# Point mutations in a nanobody modelled against a DUF4224 domain-containing protein

Target, a DUF4224 domain-containing protein from Xanthomonadaceae: MTALTLSKSEVAQLTRSPQKARQVAFLVRNGIRHYIDAYGWPVVMRSTVEGRDAPSRPEKPKWSPGLI

Starting binder, a nanobody (VHH): DVQLVESGGGLVQAGGSLRVSCAASGRTSSIYTMGWFRQAPGKEREFVAAINLVVSKTYYADSVKGRFTISRDSAKNTVYLQMNSLKPEDTAVYYCAASTSPTRIRYYLEGEYDYWGQGTQVTVSS

Predicted structure:
Amino acid sequence: MTALTLSKSEVAQLTRSPQKARQVAFLVRNGIRHYIDAYGWPVVMRSTVEGRDAPSRPEKPKWSPGLI
Amino acid sequence: DVQLVESGGGLVQAGGSLRVSCAASGRTSSIYTMGWFRQAPGKEREFVAAINLVVSKTYYADSVKGRFTISRDSAKNTVYLQMNSLKPEDTAVYYCAASTSPTRIRYYLEGEYDYWGQGTQVTVSS
Repeated sequence: MTALTLSKSEVAQLTRSPQKARQVAFLVRNGIRHYIDAYGWPVVMRSTVEGRDAPSRPEKPKWSPGLI
Repeated sequence: DVQLVESGGGLVQAGGSLRVSCAASGRTSSIYTMGWFRQAPGKEREFVAAINLVVSKTYYADSVKGRFTISRDSAKNTVYLQMNSLKPEDTAVYYCAASTSPTRIRYYLEGEYDYWGQGTQVTVSS
């Protein structure tokens, strides 16, 4: 079971700073969705940074390449 | 302002292993995802593997799952692709790619990546 929010170290890596004020400034400047906890630390959902899986495709012959 | 250089390609027999590397230089702190794509002669470039550098999550094309492993060396700004149980159909030019998006991307789509290397040839003989 993966945590729903990023750890403090993951937020520090995302924002390139260990300081909460600089972390929040980075998130605001880059338009990244976040919440602020009671102590002023930014909280970022893991889904905000994790990539998406490739869409499922049936194992069937490909048809016309004009569809995206 | 980011340069990617692949290395480690070569000729290998089917069933063998090979590791290719991608060294990033320049503004490497702006990179949040690195990936590998490949292009066989006469075919379109296809996704192989990617790693999200914030959460260290990895992603693989179905055709390489269980055989290929993407990893990173944060000290060297280098990403590796370990290719095991190689097949002739793995023959291709392997390209490294990097995305500067701090938020999630569709890692399998070429258009999500901002920087590309020149490629390294991998040839798997039978």

The site comprised target residues E10, Q13, L14, F26, R46, T48 and V49 in helices, and L6, R16, I32 and the stretch from E50 to A54 in loops. In the starting complex, the binder's CDR1 lay against target L14, CDR2 reached E10, L14 and V49 to G51, and CDR3 touched I32 and ran along the segment from T48 to P55. Residues are numbered sequentially along each chain, without an antibody numbering scheme.

All structures and effects on binding were computed from predictions of the interface, and none was measured. Each candidate carried one mutation and was compared with the running best, initially the starting binder.

## 1. Candidate Y32W

Binder Y32, in CDR1, packed against target L14 and hydrogen-bonded to its backbone. Y32W probably left the binder holding the target far less tightly, according to the prediction, and was discarded. No reliable pose emerged, so no new contacts could be assigned. Tryptophan is aromatic but bulkier and lacks the hydroxyl, so it may have been unable to reproduce the fit of tyrosine.

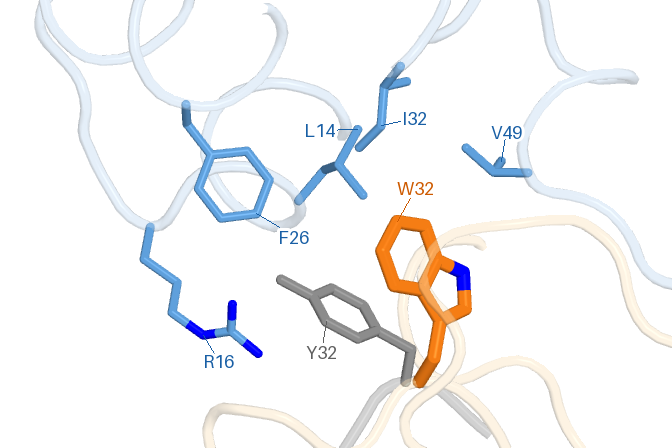
Close-up of Y32W, with the old side chain in gray, the new one in orange and target L14, R16, F26, I32 and V49 in blue. Only one of the repeated predictions is pictured each time, with dashes for its possible hydrogen bonds; the text counts only contacts that most of the models share.

## 2. Candidate S30N

Binder S30, in CDR1, only grazed target R16. For variant S30N, predicted affinity was similar to that of the running best, and serine was retained. The asparagine formed a hydrogen bond to R16. Such a bond may have gained little because both partners can also bond to water.

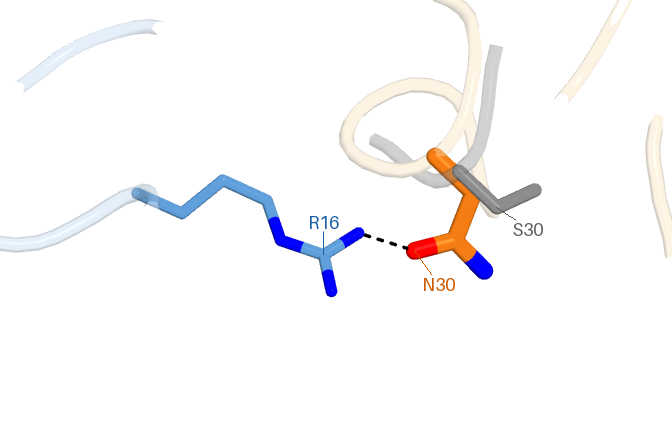
Close-up of S30N with target R16.

## 3. Candidate Y32I

This mutation put a branched aliphatic side chain in place of binder Y32, which packed on target L14 and bonded to its backbone. Y32I amounted to a large downgrade in predicted binding and was dropped. The complex could not be modelled with confidence. Isoleucine is hydrophobic but shorter than tyrosine and has no side-chain hydrogen-bond donor, so hydrophobicity alone seemed insufficient.

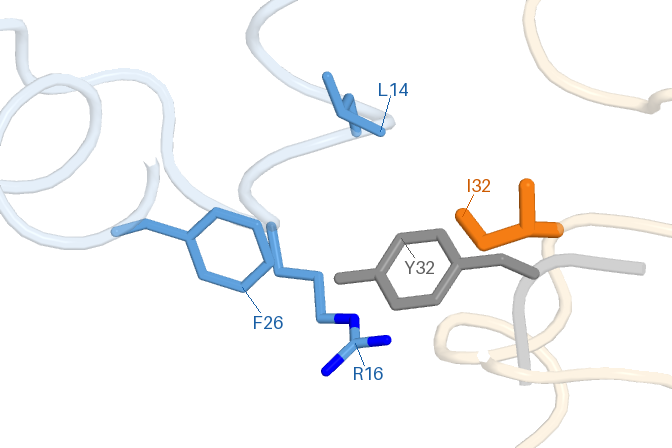
Close-up of Y32I with target L14, R16 and F26.

## 4. Candidate Y32S

Serine kept a hydroxyl at binder position 32 but removed the ring that lay against target L14. In the calculations, Y32S appeared to compromise binding severely, and it was not kept. The binder found no dependable placement. A hydroxyl so close to the main chain presumably could not reach the L14 backbone, and little remained to pack with.

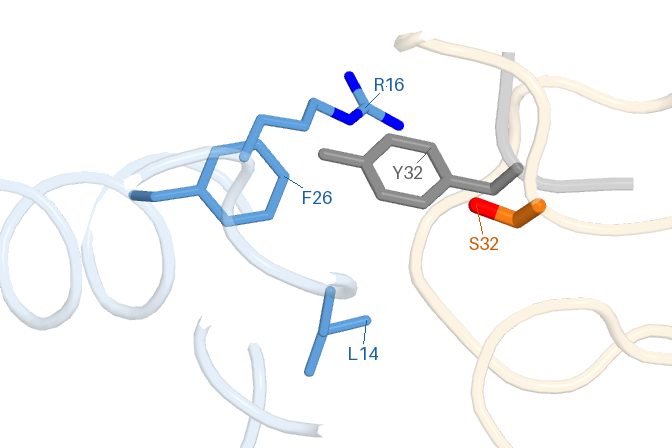
Close-up of Y32S with target L14, R16 and F26.

## 5. Candidate R104G

Binder R104, in CDR3, made a main-chain hydrogen bond with target T48 and packed on T48, V49, E50 and R52, which put its positive charge near that of R52. The model estimated that R104G strengthened binding, and this candidate became the running best.

Glycine preserved the bond to T48 while giving up the side-chain packing. Binder Y107 also lost its hydrogen bond to the backbone of target A54, and binder Y108 lost contact with target P55. Relief of repulsion from R52 may have outweighed these losses, although the greater backbone freedom of glycine could also have contributed.

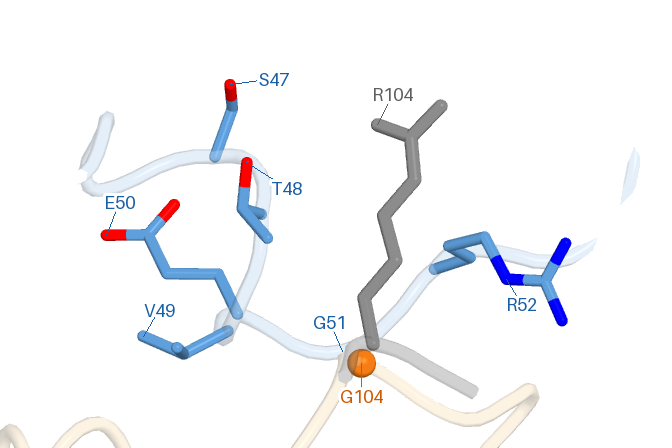
Close-up of R104G with target S47 through R52.

## 6. Candidate S29D

Binder S29, in CDR1, hydrogen-bonded to target R16 through its own backbone. With S29D, the modelled binder probably held the target about as tightly as before, so the running best remained the R104G design. Aspartate kept the backbone bond and added packing on R16. No salt bridge appeared despite the opposite charges, which may explain the lack of benefit.

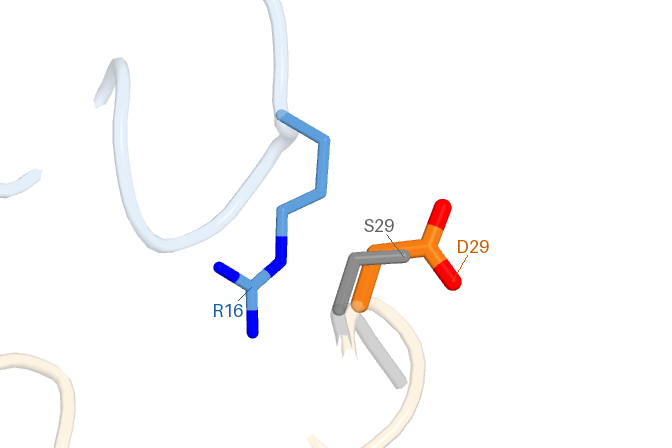
Close-up of S29D with target R16.

## 7. Candidate Y32E

Glutamate introduced a negative charge where binder Y32 packed on target L14 and bonded to its backbone. Computed affinity for variant Y32E was far lower than for the running best, and the mutation was rejected. No trustworthy pose was obtained. A carboxylate is a poor partner for leucine and cannot donate a hydrogen bond, and the nearby target R16 evidently did not compensate.

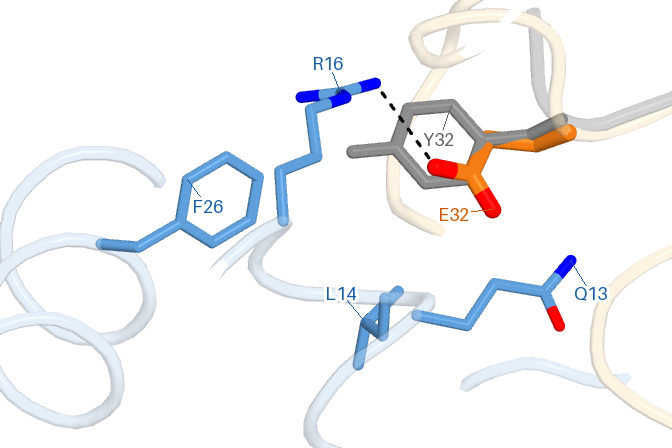
Close-up of Y32E with target Q13, L14, R16 and F26.

## 8. Candidate G111S

Binder G111, in CDR3, had no persistent contact with the target. G111S was best regarded as neutral for predicted binding and was not carried forward. Serine likewise stayed clear of the target, consistent with a position outside the interface that tolerated a small side chain.

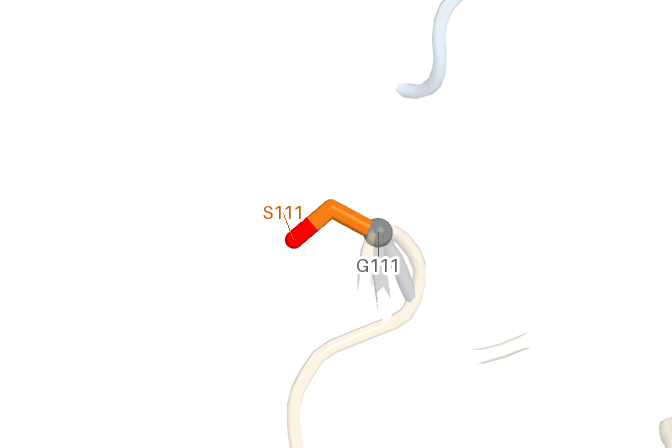
Close-up of G111S, with the old binder laid onto the new pose and no target residue near enough to be drawn.

## 9. Candidate R106G

Binder R106, in CDR3, packed on target R52, bringing like charges together. According to the predictions, R106G appeared to weaken binding greatly, and arginine was retained.

Glycine made no lasting target contact, and the loop shifted. Binder T103 moved from target I32 to V49, the main-chain bond of binder G104 switched from target T48 to V49, and binder I105 lost its main-chain bond with target R52. Binder S30 gained a backbone hydrogen bond to target R16. The R106 side chain may therefore have held CDR3 in register, a role worth more than any repulsion it caused. A second glycine so near G104 could also have made the loop too flexible.

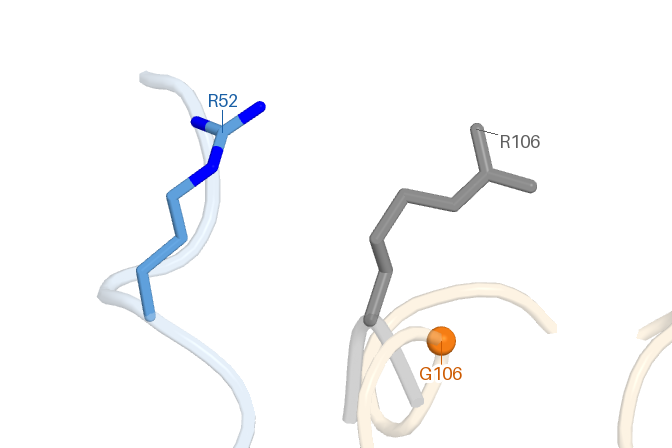
Close-up of R106G with target R52.

## 10. Candidate Y32L

Leucine offered a nonpolar replacement for binder Y32, the packing and hydrogen-bonding partner of target L14. The model estimated that Y32L diminished binding substantially, and it was set aside. Leucine still packed on L14, but the bond to that residue's backbone was gone, and binder T103 no longer touched target I32. This suggested that packing alone could not substitute for the ring and hydroxyl together.

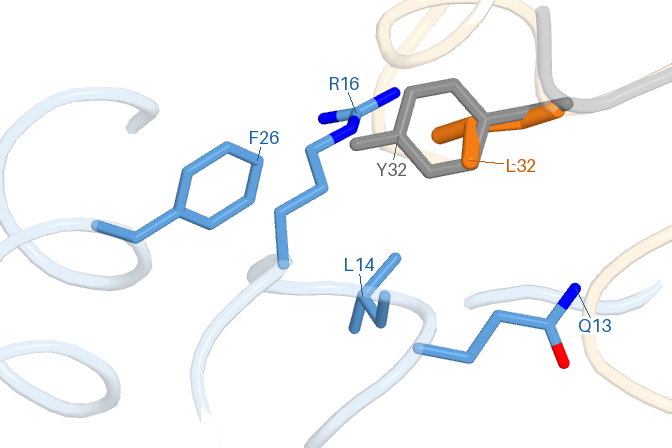
Close-up of Y32L with target Q13, L14, R16 and F26.

## 11. Candidate S29T

Threonine added a methyl group to binder S29, whose backbone bonded to target R16. S29T probably left binding about as tight, as modelled, and the running best was unchanged. The backbone bond persisted with no additional contact. Together with S29D, this implied that the position contributed mainly through its main chain.

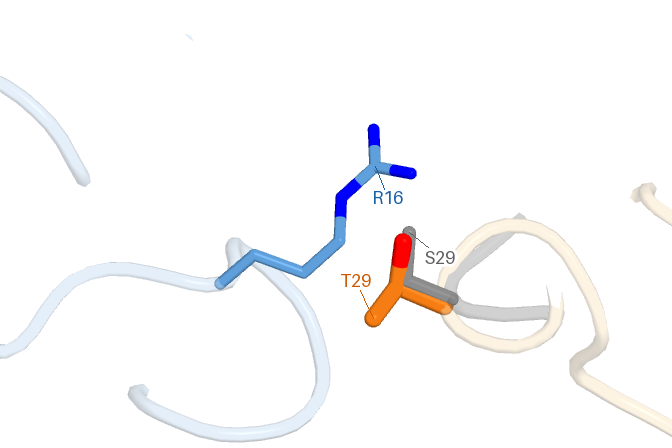
Close-up of S29T with target R16.

## 12. Candidate P102R

Binder P102, in CDR3, packed on the hydrophobic target residues F26 and I32. Variant P102R had lower predicted affinity than the running best and was discarded. Arginine kept both contacts and also packed on and hydrogen-bonded to target N30, so the contacts alone did not explain the decline. Proline may have helped by stiffening the loop and presenting an uncharged surface to this nonpolar patch.

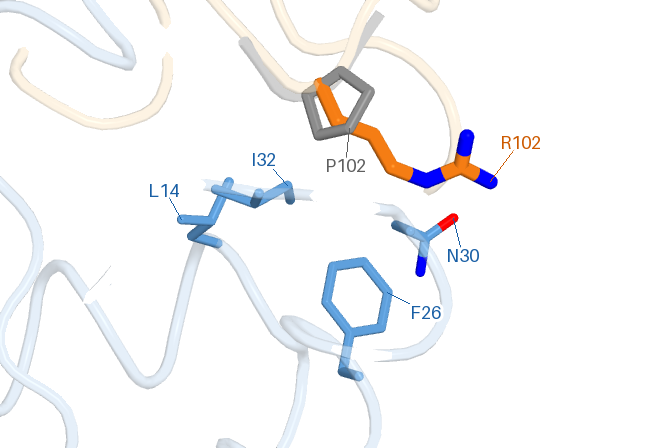
Close-up of P102R with target L14, F26, N30 and I32.

## 13. Candidate Y32H

Histidine placed a smaller, polar ring at binder position 32, where tyrosine packed on target L14 and bonded to its backbone. Y32H counted as a major downgrade in computed binding and was not adopted. The predicted pose was too uncertain to interpret. Histidine can donate a hydrogen bond but may have lacked the necessary reach. As with the other replacements here, the result pointed to a need for the particular length, shape and hydroxyl of tyrosine.

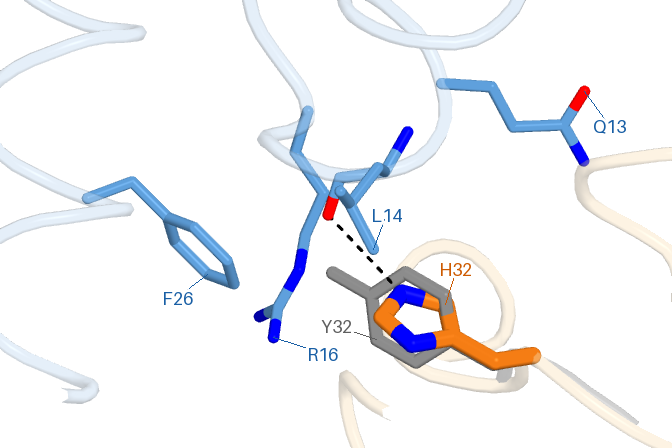
Close-up of Y32H with target Q13, L14, R16 and F26.

## 14. Candidate I105H

Binder I105, in CDR3, formed a main-chain hydrogen bond with target R52. In the modelling, I105H appeared to impair binding, and isoleucine was kept. The bond to R52 survived and binder Y108 regained contact with target P55, but binder Y107 lost a hydrogen bond to target D53 that was present in the running best. The branched, nonpolar isoleucine may have supported the loop's shape better than histidine did.

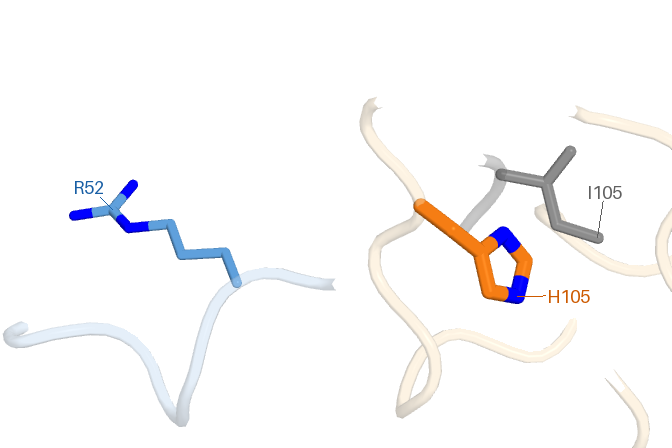
Close-up of I105H with target R52.

## 15. Candidate I105R

Arginine put a long, positive side chain on binder position 105, whose main chain paired with that of target R52. The model estimated that I105R reduced binding, and it was rejected.

The main-chain bond remained, and the arginine hydrogen-bonded to the backbones of target S47 and E50 and packed on E50 and R52. It also brought a like charge near R52, and binder Y107 again lost its bond to target D53. Repulsion may have contributed, but histidine also fared worse, so loss of isoleucine's shape and nonpolar character was the likelier shared cause.

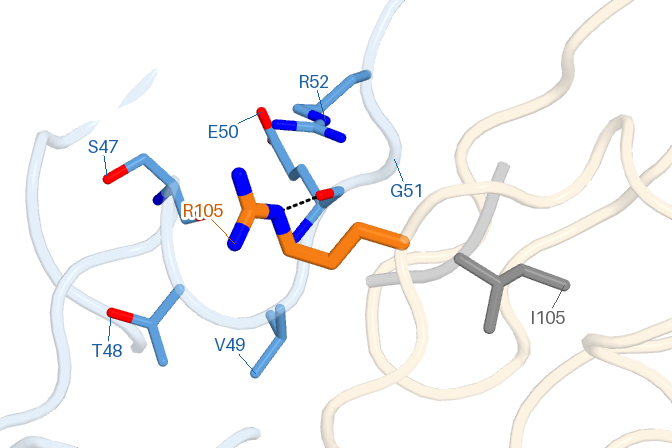
Close-up of I105R with target S47 through R52.

## 16. Candidate Y108H

Binder Y108, in CDR3, packed on target D53 and A54. Y108H probably left the binder just as tightly bound, by the prediction, and was not carried forward. Histidine touched only A54, suggesting that the packing of tyrosine on the acidic D53 had contributed little.

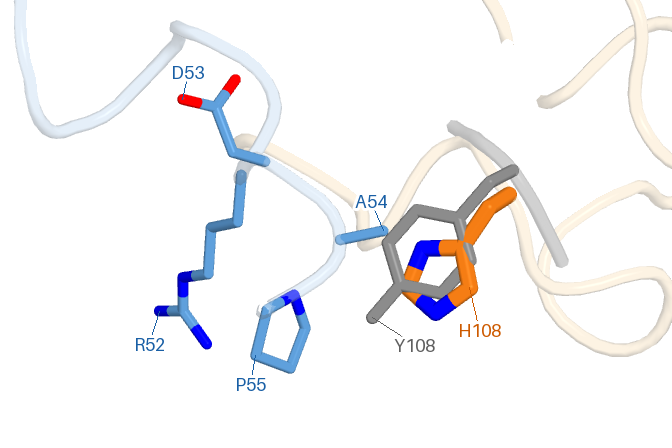
Close-up of Y108H with target R52, D53, A54 and P55.

## 17. Candidate Y108K

Lysine replaced the ring of binder Y108, which rested on target D53 and A54, with a flexible, positive side chain. Predicted affinity for variant Y108K was higher, and it became the running best.

The lysine formed a salt bridge with D53 and kept the packing on A54. Binder Y107 gained a main-chain bond with target R52 but lost its hydrogen bond to D53, while binder L53 lost a backbone hydrogen bond to target Q13. Charge pairing with D53 was the likely source of the gain, since the largely uncharged histidine had brought none.

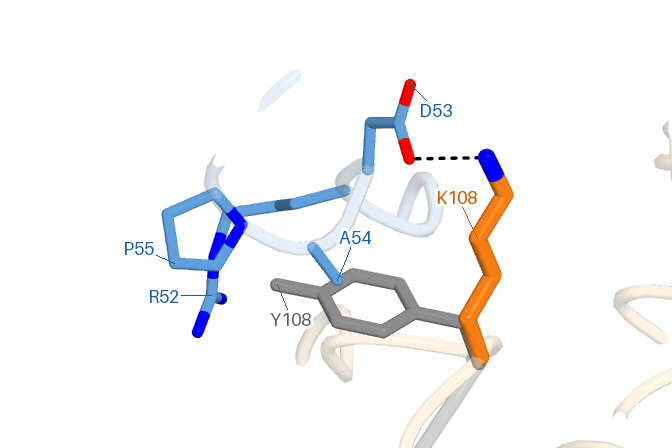
Close-up of Y108K with target R52, D53, A54 and P55.

## Final design

The best design overall was R104G/Y108K. It was predicted to bind far better than the starting nanobody, with moderate confidence in the modelled interface.

Final sequence: DVQLVESGGGLVQAGGSLRVSCAASGRTSSIYTMGWFRQAPGKEREFVAAINLVVSKTYYADSVKGRFTISRDSAKNTVYLQMNSLKPEDTAVYYCAASTSPTGIRYKLEGEYDYWGQGTQVTVSS

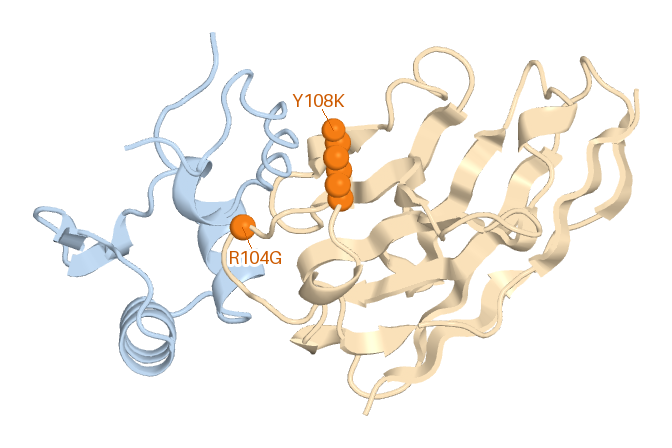
The whole final complex, with the target in pale blue, the binder in pale orange and the side chains that differ from the start as orange spheres.

## What the target wants from a binder

The predictions favored tyrosine at binder position 32, where it packed on target L14 and, in the final design, hydrogen-bonded to both the L14 backbone and target R16. W, I, S, E, L and H were all far worse there. At the hydrophobic patch formed by target F26 and I32, compact proline at binder position 102 was preferred to arginine.

Along target T48 to A54, the predictions favored a CDR3 held by main-chain hydrogen bonds from binder positions 104, 105 and 107. Glycine suited position 104, isoleucine suited 105, arginine at 106 packed on target R52, and lysine at 108 paired with target D53. Positive charge thus depended on placement: arginine near R52 was disfavored at 104 and 105, yet replacing it with glycine at 106 was very costly.

In CDR2, binder V54 packed on target E10 and L14, binder K57 formed a salt bridge with target E50, and binder N52 and Y59 bonded to the backbones of target V49 and G51, respectively. These positions were not varied, so their preferences remained untested. The mutations tried at binder positions 29, 30 and 111 made little predicted difference. Overall, the predictions favored preserving binder Y32 and the register of CDR3, and adding positive charge where it could meet target D53.